Antibody Fv variants against Rho GTPase-activating protein gacX

The target is Rho GTPase-activating protein gacX from Dictyostelium discoideum: STVEEVNIPLFLHNGFKYIIQHGLGIEGIFRIAGTKDKVKQLQMQLDKGENIDYDASKVDPVDLADLMKIYFRELPDCLLQSDQYDHFISLLTLDRLGQIQKLRELVSSLRPENREMLKQLIWFLGRIAVNSTTNKMSEENLGLVWGPNLLWKGGKAVSTTDMMELMAGAGKIKLIVTLLIEEQEHVF

The starting Fv, numbered sequentially along its heavy (H:) and light (L:) chains: VH: QVQLVQSGAEVKKPGASVKVSCKASGYTFTSYYMHWVRQAPGQGLEWMGWINPSDSYTYYNEKFKGKATMTSDTSASTAYMELSSLRSDDTAVYYCARGSYQDDWDAYFDYWGQGTTVTVSS VL: DIVMTQSPSTLSASVGDRVTITCKASQSIDDVVAWYQQKPGKAPKLLISDASSLQSGVPSRFSGSGSGTEFTLTISSLQPDDFATYFCQQYQSYPWTFGQGTKLEIK

Structure prediction before any mutation:
């Protein structure tokens, strides 16, 4: 039934619908910063378990876009699973067909709840990318901004070495997320 | 040591264009957004927009859309800003300023270029 | 746009004085305010971020405070090197905006 397809957090499901209705034409959506206190207020509501009625509150889609990125960034482990980081990065050594095959394998090995959330997110990002002539958010642009929110190496430190490692991997993570969006019909 | 060195002063006539450069050193150029800020004579500072050198993505203050064009050359670690269809009220000092690591959330500017004076006189 | 209004526009004070410069935002903002010092013919220099966080290398006589709509920059004991124009800047929402400046003149 239609209700059984809501197996991701309700705020995300309703948020995707809201942005599809109101935000597909917004230049730089997911790339530009929202209004900081409004994003913090939405986050506080989410953290308290409060229902957010986006239409009644007239939420700015840019603020909601930031809320979504914050949600993924604050998960206990990244959506693509940090113990899979090296496996995801290594697929880039393959040709395009091999990359798609390996990506399908890695996605199918994710925990079921992560795979379903990823599938719905990537479908949603695809909807934004179809409108890139208006919103200036191509698959590559979305890959760049979403990469750090979806995949990072296990362990975390604020050391200079960890920062340099993050910089070195950022371009690769961008390519992986870009591939997810571009080839989703072959991956999911 | 982070350093931003800008191109020299320019004197232009109305209708001309000018391209200001900002050469970065002492940090990884593609890891930080570069912002442009102008200061008209006797006036305060106005934020014009930013470029992310890692992918050349730009975002402009609406006031400067169509007036300013920001680009970068990663091989030269240099950011550029071109002003088109110059008018006398474009006379100002133009600064490049380093923004946040890979985002625009903490948009305060810890390092600034020395400024480039652009004078537009009829 | 969020308008940042500084007061006073010009301030005269003596070496050793305690000086306070105020910046008011046209709407409530959190603590996302920076303060800059600009000497004649020079680029602005960042003093304070997040309303109160002192930047490395900035003398401890500088301090910032405030939240919501009113923010202050304080120099606890004015030195000759502090003669300059001071600007606040908000980074709460686009476009980022600066106050009009406060010129600090030493008597």
């Amino acid at each position: 039934s239609t209700v059984e397809e809501v197996n991701i957090p309700l705020f995300l499901h309703n948020g995707f619908k809201y942005i599809i209705q109101h935000g597909l034409g917004i230049e730089g959506i997911f790339r530009i910063a929202g209004t900081k206190d409004k994003v913090k207020q939405l986050q506080m509501q989410l953290d308290k378990g409060e229902n957010i009625d986006y239409d009644a509150s007239k939420v700015d889609p840019v603020d909601l876009a930031d809320l979504m990125k914050i949600y993924f960034r604050e998960l206990p482990d990244c959506l693509l699973q940090s113990d899979q980081y090296d496996h995801f990065i290594s697929l880039l050594t393959l040709d395009r067909l091999g990359q798609i095959q390996k990506l399908r394998e890695l996605v199918s090995s994710l925990r079921p709840e992560n795979r379903e959330m990823l599938k719905q997110l990537i479908w949603f990002l695809g909807r934004i990318a179809v409108n890139s002539t208006t919103n200036k958010m191509s698959e590559e642009n979305l890959g760049l901004v979403w990469g750090p929110n979806l995949l990072w190496k296990g362990g975390k430190a604020v050391s200079t070495t960890d920062m340099m490692e993050l910089m070195a991997g950022a371009g690769k993570i961008k390519l992986i997320v870009t591939l997810l969006i571009e080839e989703q019909e072959h991956v999911f | 040591q982070v350093q931003l060195v800008q191109s020299g002063a320019e004197v232009k006539k109305p209708g001309a264009s000018v391209k200001v450069s900002c050469k970065a050193s002492g940090y990884t150029f593609t890891s930080y957004y570069m912002h442009w800020v102008r200061q008209a004579p006797g006036q305060g500072l106005e934020w014009m927009g930013w470029i992310n050198p890692s992918d050349s993505y730009t975002y402009y203050n609406e006031k400067f859309k169509g007036k300013a064009t920001m680009t970068s050359d990663t091989s030269a670690s240099t950011a550029y800003m071109e002003l088109s269809s110059l008018r006398s009220d474009d006379t100002a000092v133009y600064y490049c300023a380093r923004g946040s690591y890979q985002d625009d959330w903490d948009a305060y500017f810890d390092y600034w270029g020395q400024g480039t004076t652009v004078t537009v006189s009829s | 746009d969020i308008v940042m209004t500084q007061s006073p526009s010009t301030l005269s004070a003596s070496v050793g004085d305690r000086v306070t410069i105020t910046c008011k935002a046209s709407q409530s903002i959190d603590d996302v305010v920076a303060w800059y010092q600009q000497k004649p013919g020079k680029a602005p220099k960042l003093l304070i971020s997040d309303a109160s966080s002192l930047q490395s290398g900035v003398p401890s006589r500088f301090s910032g405070s405030g939240s919501g709509t009113e923010f202050t920059l304080t120099i606890s004991s004015l030195q000759p090197d502090d003669f300059a124009t001071y600007f606040c800047q908000q980074y709460q929402s686009y476009p980022w905006t600066f106050g009009q400046g406060t010129k600090l003149e030493i008597k």

Every structure described here, and every gain, loss or tie in binding, is computed rather than measured.

Design 1. H:D104M replaces a CDR-H3 aspartate that rests against target Ile32 and Ala33 and hydrogen-bonds to the Ala33 backbone. The binder bearing this mutation is predicted to hold the target far less well than the running best, the starting Fv. No reliable bound arrangement emerges, so the cause is uncertain, though a methionine side chain is poorly equipped to replace that hydrogen bond.

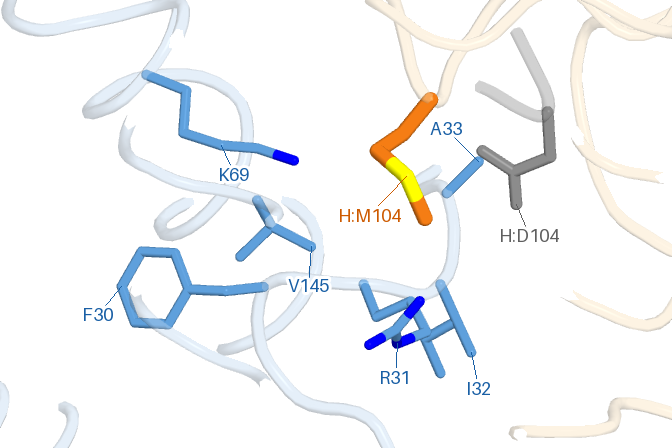
H:D104M, with the old side chain in gray, the new one in orange, and target residues including Ile32, Ala33 and Lys69 in blue. In every panel, a dashed line is a polar contact in that particular model; the description keeps to bonds found in a majority of the models.

Design 2. H:D55E+H:Y57F alters two CDR-H2 residues. H:Asp55 forms a salt bridge with target Arg31 and touches Leu144, while H:Tyr57 lies against target Arg31, Lys136, Met137 and Asn141 and hydrogen-bonds to the Lys136 backbone. For predicted binding, the pair is severely detrimental and is dropped. The Fv cannot be placed with confidence. A longer acid may misalign the salt bridge, and phenylalanine lacks the hydroxyl, but the two effects cannot be separated.

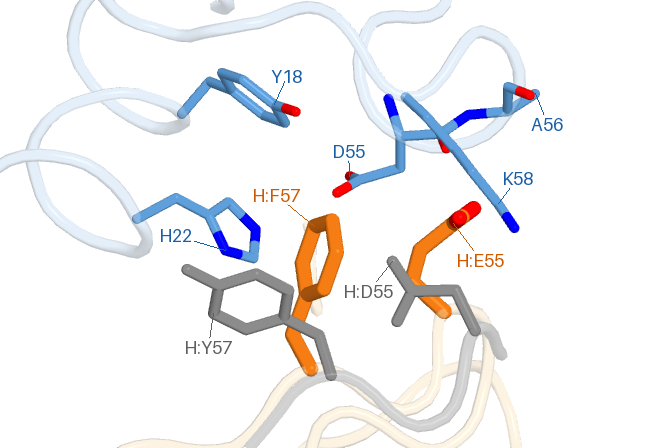
H:D55E+H:Y57F, with the old binder superimposed on the new pose, beside target Tyr18, His22 and Lys58.

Design 3. H:Q102W enlarges a CDR-H3 glutamine that only grazes target Leu144. With it in place, the binder roughly matches the running best in predicted binding, and glutamine stays. The indole meets target Leu144 and Ala170, and salt bridges appear elsewhere, but the light chain loses packing against target Thr35 and Asp37. These gains and losses may cancel.

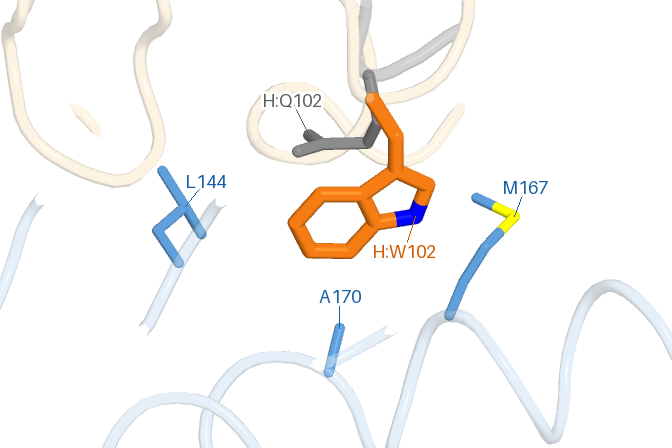
H:Q102W with target Leu144, Met167 and Ala170.

Design 4. H:D104S shortens the aspartate that contacts target Ile32 and Ala33. According to the structural model, the mutation greatly decreases binding, and it is set aside. There is again no dependable pose to inspect. Since a small polar residue fares as poorly as methionine, the starting Fv may rely on the particular contacts that aspartate makes here.

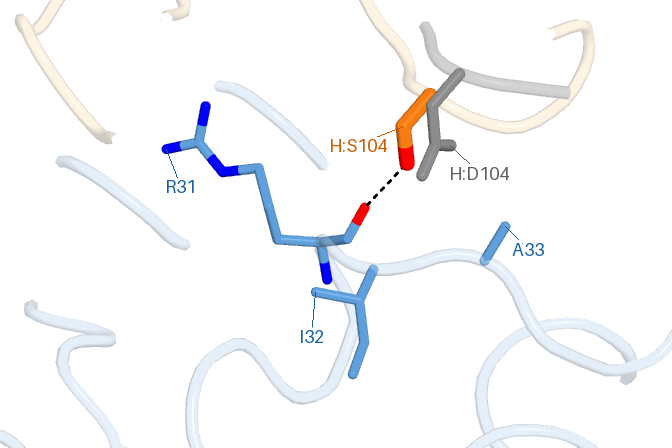
H:D104S with target Arg31, Ile32 and Ala33.

Design 5. L:V32Y changes a CDR-L1 valine that leans on target Lys36. The resulting binder is predicted to stick better than the running best and takes its place. L:Tyr32 touches the same lysine, so no new partner explains the gain. Plausibly the broad ring covers the lysine's aliphatic stem more fully than valine can.

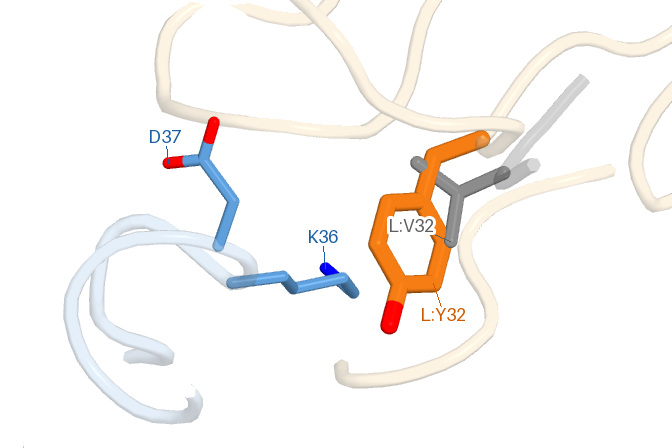
L:V32Y with target Lys36 and Asp37.

Design 6. L:Q92W replaces a CDR-L3 glutamine that lies along target Thr35, Lys36 and Asp37, hydrogen-bonding to the backbone of the last two and to the Asp37 side chain. For computed binding, the mutation is strongly detrimental and is not kept. The model finds no convincing pose. An indole is probably too bulky for this closely fitted polar site, and it cannot reproduce an amide's bonding pattern.

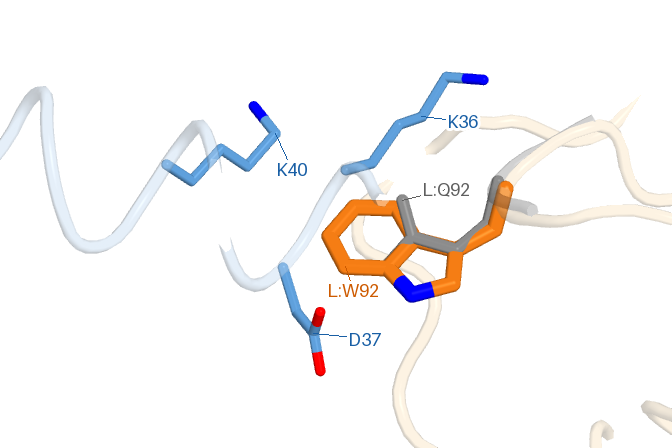
L:Q92W, with the old binder overlaid on the new pose, near target Lys36, Asp37 and Lys40.

Design 7. L:Q92S trims the same glutamine beside target Thr35, Lys36 and Asp37. With serine in place, the modelled binder probably underperforms the running best, which stands. L:Ser92 keeps only the main-chain hydrogen bond to target Lys36. It seems too short to engage Asp37, and new hydrogen bonds elsewhere apparently fall short of compensating.

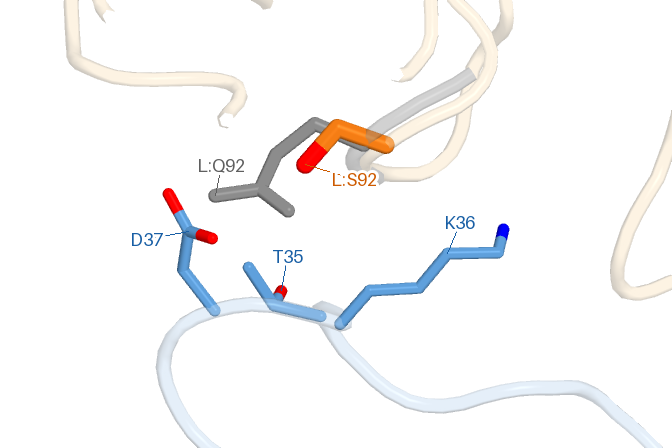
L:Q92S with target Thr35, Lys36 and Asp37.

Design 8. H:W105D exchanges a CDR-H3 tryptophan that contacts target Ala33, Lys36 and Val39 and bonds to Lys36 through its own backbone. According to the model, the mutation decreases binding, so tryptophan remains. H:Asp105 instead touches target Ile32 and bonds to the Ala33 backbone, contacts that H:Asp104 gives up. The loop appears to shift, losing a large nonpolar surface in the exchange.

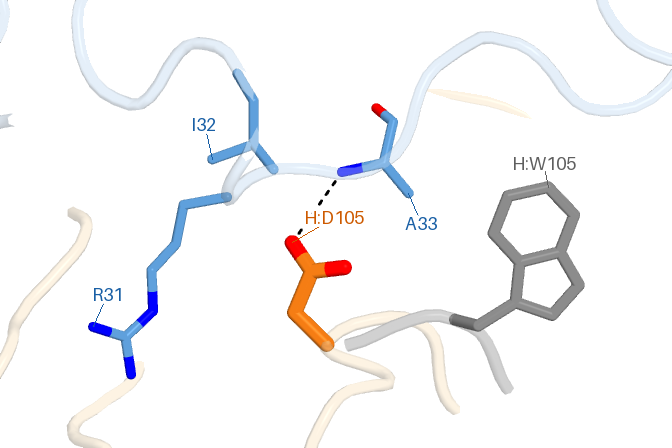
H:W105D, with the old binder superimposed on the new pose, beside target Arg31, Ile32 and Ala33.

Design 9. L:Q92N removes one methylene from the glutamine bonded to target Lys36 and Asp37. The binder bearing it is expected to grip the target better than the running best, and the mutation is carried forward with L:V32Y. L:Asn92 leaves target Thr35 but preserves the hydrogen bonds, suggesting that a shorter amide serves the site more compactly. Elsewhere H:Asp55 gains a bond to target Asn141, H:Lys65 loses its salt bridge to target Glu27, and H:Asp104 releases target Ile32 and the Ala33 backbone.

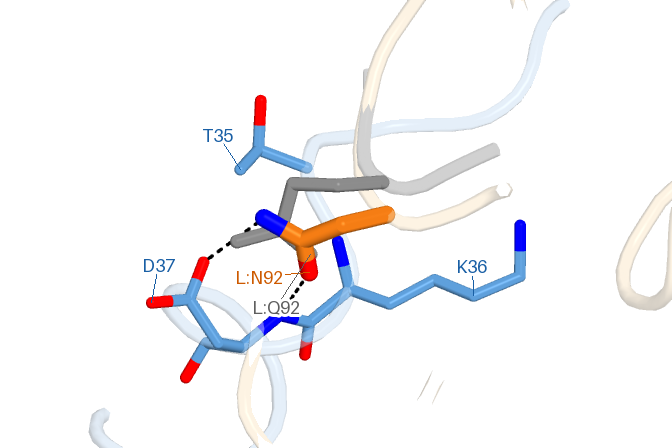
L:Q92N with target Thr35, Lys36 and Asp37.

Design 10. H:S54V+H:Q102F replaces a CDR-H2 serine that brushes target Leu144 and a glutamine that now has no steady partner. For predicted binding, the pair is essentially neutral and is not adopted. H:Val54 settles on target Leu144, and H:Phe102 on target Arg73, Met163 and Met167. H:Asp55 and H:Tyr57 each lose a hydrogen bond, which may offset the added packing.

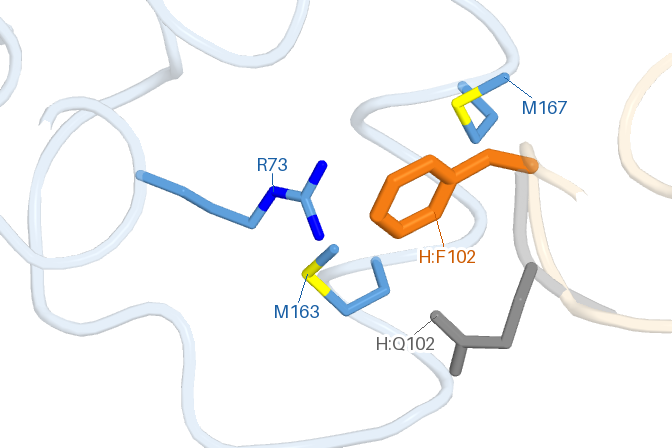
H:Q102F with target Arg73, Met163 and Met167.

Design 11. H:Q102W+H:W105Y changes the same unengaged glutamine and the tryptophan, which now lies against target Lys69, Ile70 and Arg73. With both in place, the binder is computed to be about level with the running best, which is retained. H:Trp102 reaches target Leu144, Pro148 and Ala170. H:Tyr105 contacts target Ala33, Asp66 and Lys69, keeps the backbone bond to Lys36, and adds bonds to Lys69 and the Phe30 backbone. Another aromatic thus seems tolerable at H:105, at least in this pairing.

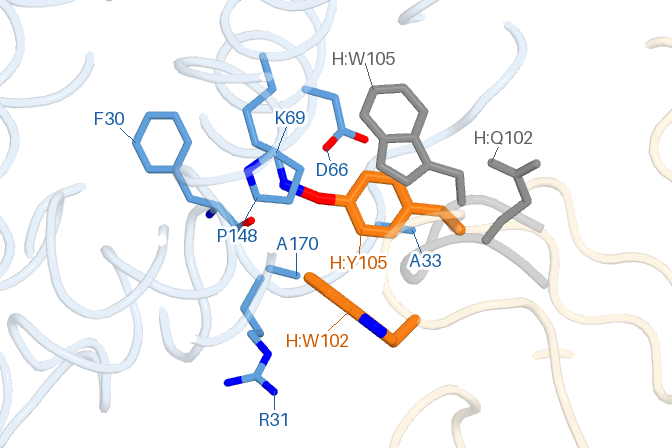
H:Q102W+H:W105Y with target residues including Phe30, Asp66, Lys69, Pro148 and Ala170.

Design 12. H:D104F+L:W96Y alters an aspartate that by now scarcely reaches target Ala33 and a CDR-L3 tryptophan that skims target Ala33 and Lys36. In the model, the pair increases binding, and both mutations join the running best. H:Phe104 lies against target Arg73, possibly in a cation–π interaction, while L:Tyr96 stays marginal. Neither can be credited alone. Unlike in designs 1 and 4, the aspartate has already lost its hydrogen bond, which may make it cheaper to replace.

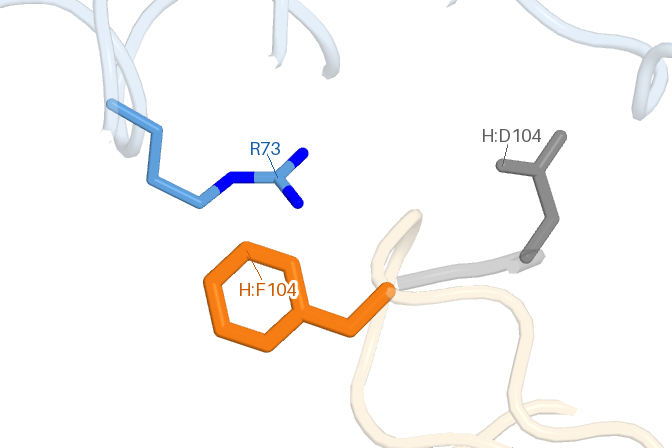
H:D104F, with the old binder overlaid on the new pose, beside target Arg73.

Design 13. H:N52T+H:Q102L changes two residues in faint contact with target Leu144, the CDR-H2 asparagine also brushing target Arg31. This binder is predicted to stick about as well as the running best, and neither mutation is kept. H:Thr52 hydrogen-bonds to target Arg31 and H:Leu102 covers Leu144, but H:Asp55 parts from target Asn141 and Leu144. Contacts seem to be redistributed with little net gain.

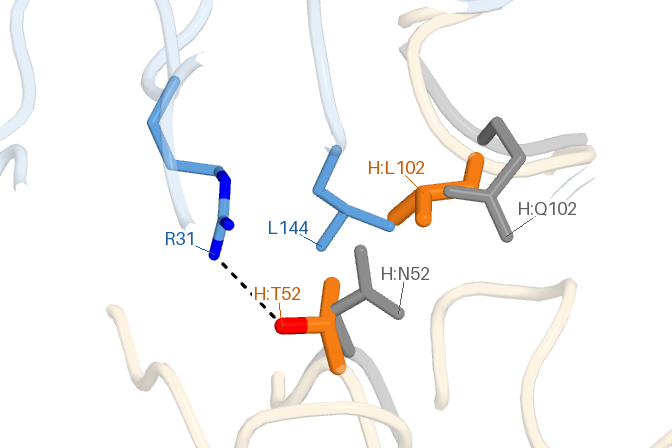
H:N52T+H:Q102L with target Arg31 and Leu144.

Design 14. H:Y57Q replaces the tyrosine that rests on target Arg31, Lys136 and Met137 and now bonds to the Gly28 backbone. For predicted binding, the mutation is detrimental, and tyrosine stays. H:Gln57 hydrogen-bonds to target Asn141 and the Lys136 backbone, but these bonds apparently cannot replace the ring's packing. H:Asp103 also loses its salt bridge with target Lys69.

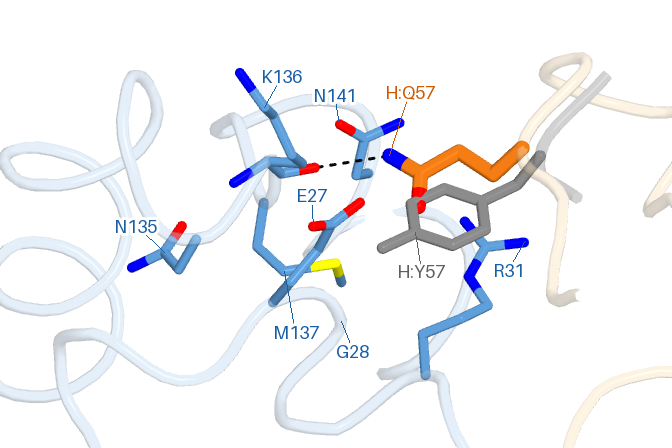
H:Y57Q with target residues including Gly28, Arg31, Lys136, Met137 and Asn141.

The overall best is design 12, which carries L:V32Y+L:Q92N+H:D104F+L:W96Y. Its interface is confidently modelled, and it is predicted to bind far better than the starting Fv.

Its sequence is: VH: QVQLVQSGAEVKKPGASVKVSCKASGYTFTSYYMHWVRQAPGQGLEWMGWINPSDSYTYYNEKFKGKATMTSDTSASTAYMELSSLRSDDTAVYYCARGSYQDFWDAYFDYWGQGTTVTVSS VL: DIVMTQSPSTLSASVGDRVTITCKASQSIDDYVAWYQQKPGKAPKLLISDASSLQSGVPSRFSGSGSGTEFTLTISSLQPDDFATYFCQQYNSYPYTFGQGTKLEIK

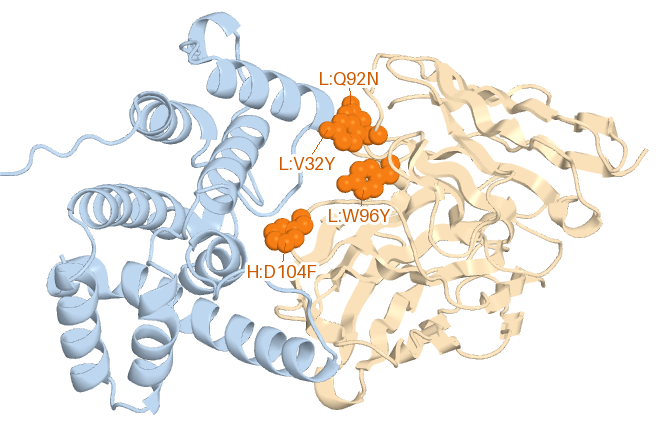
The whole final complex, with the target in pale blue, the binder in pale orange, and side chains that differ from the start as orange spheres.

On the light chain, the predictions favor a close fit around target Lys36 and Asp37, with tyrosine at L:32 and an amide, preferably asparagine, at L:92. Nearby, L:Asp30 pairs with target Lys40. In CDR-H2 they favor keeping H:Asp55 and H:Tyr57, which meet target Arg31 with a charge and a ring.

In CDR-H3, the favored arrangement has H:Asp103 bridging target Lys69 and Arg73 and an aromatic residue at H:105. The preference at H:104 depends on context: aspartate while it bonds to target Ala33, and phenylalanine, together with L:Tyr96, in the later background.

The predictions argue against tryptophan and probably serine at L:92, aspartate at H:105, glutamine at H:57, and the seemingly conservative H:D55E+H:Y57F. Hydrophobic residues at H:102, alone or paired with other mutations, add contacts without improving predicted binding, so any new contact is best weighed against those it displaces.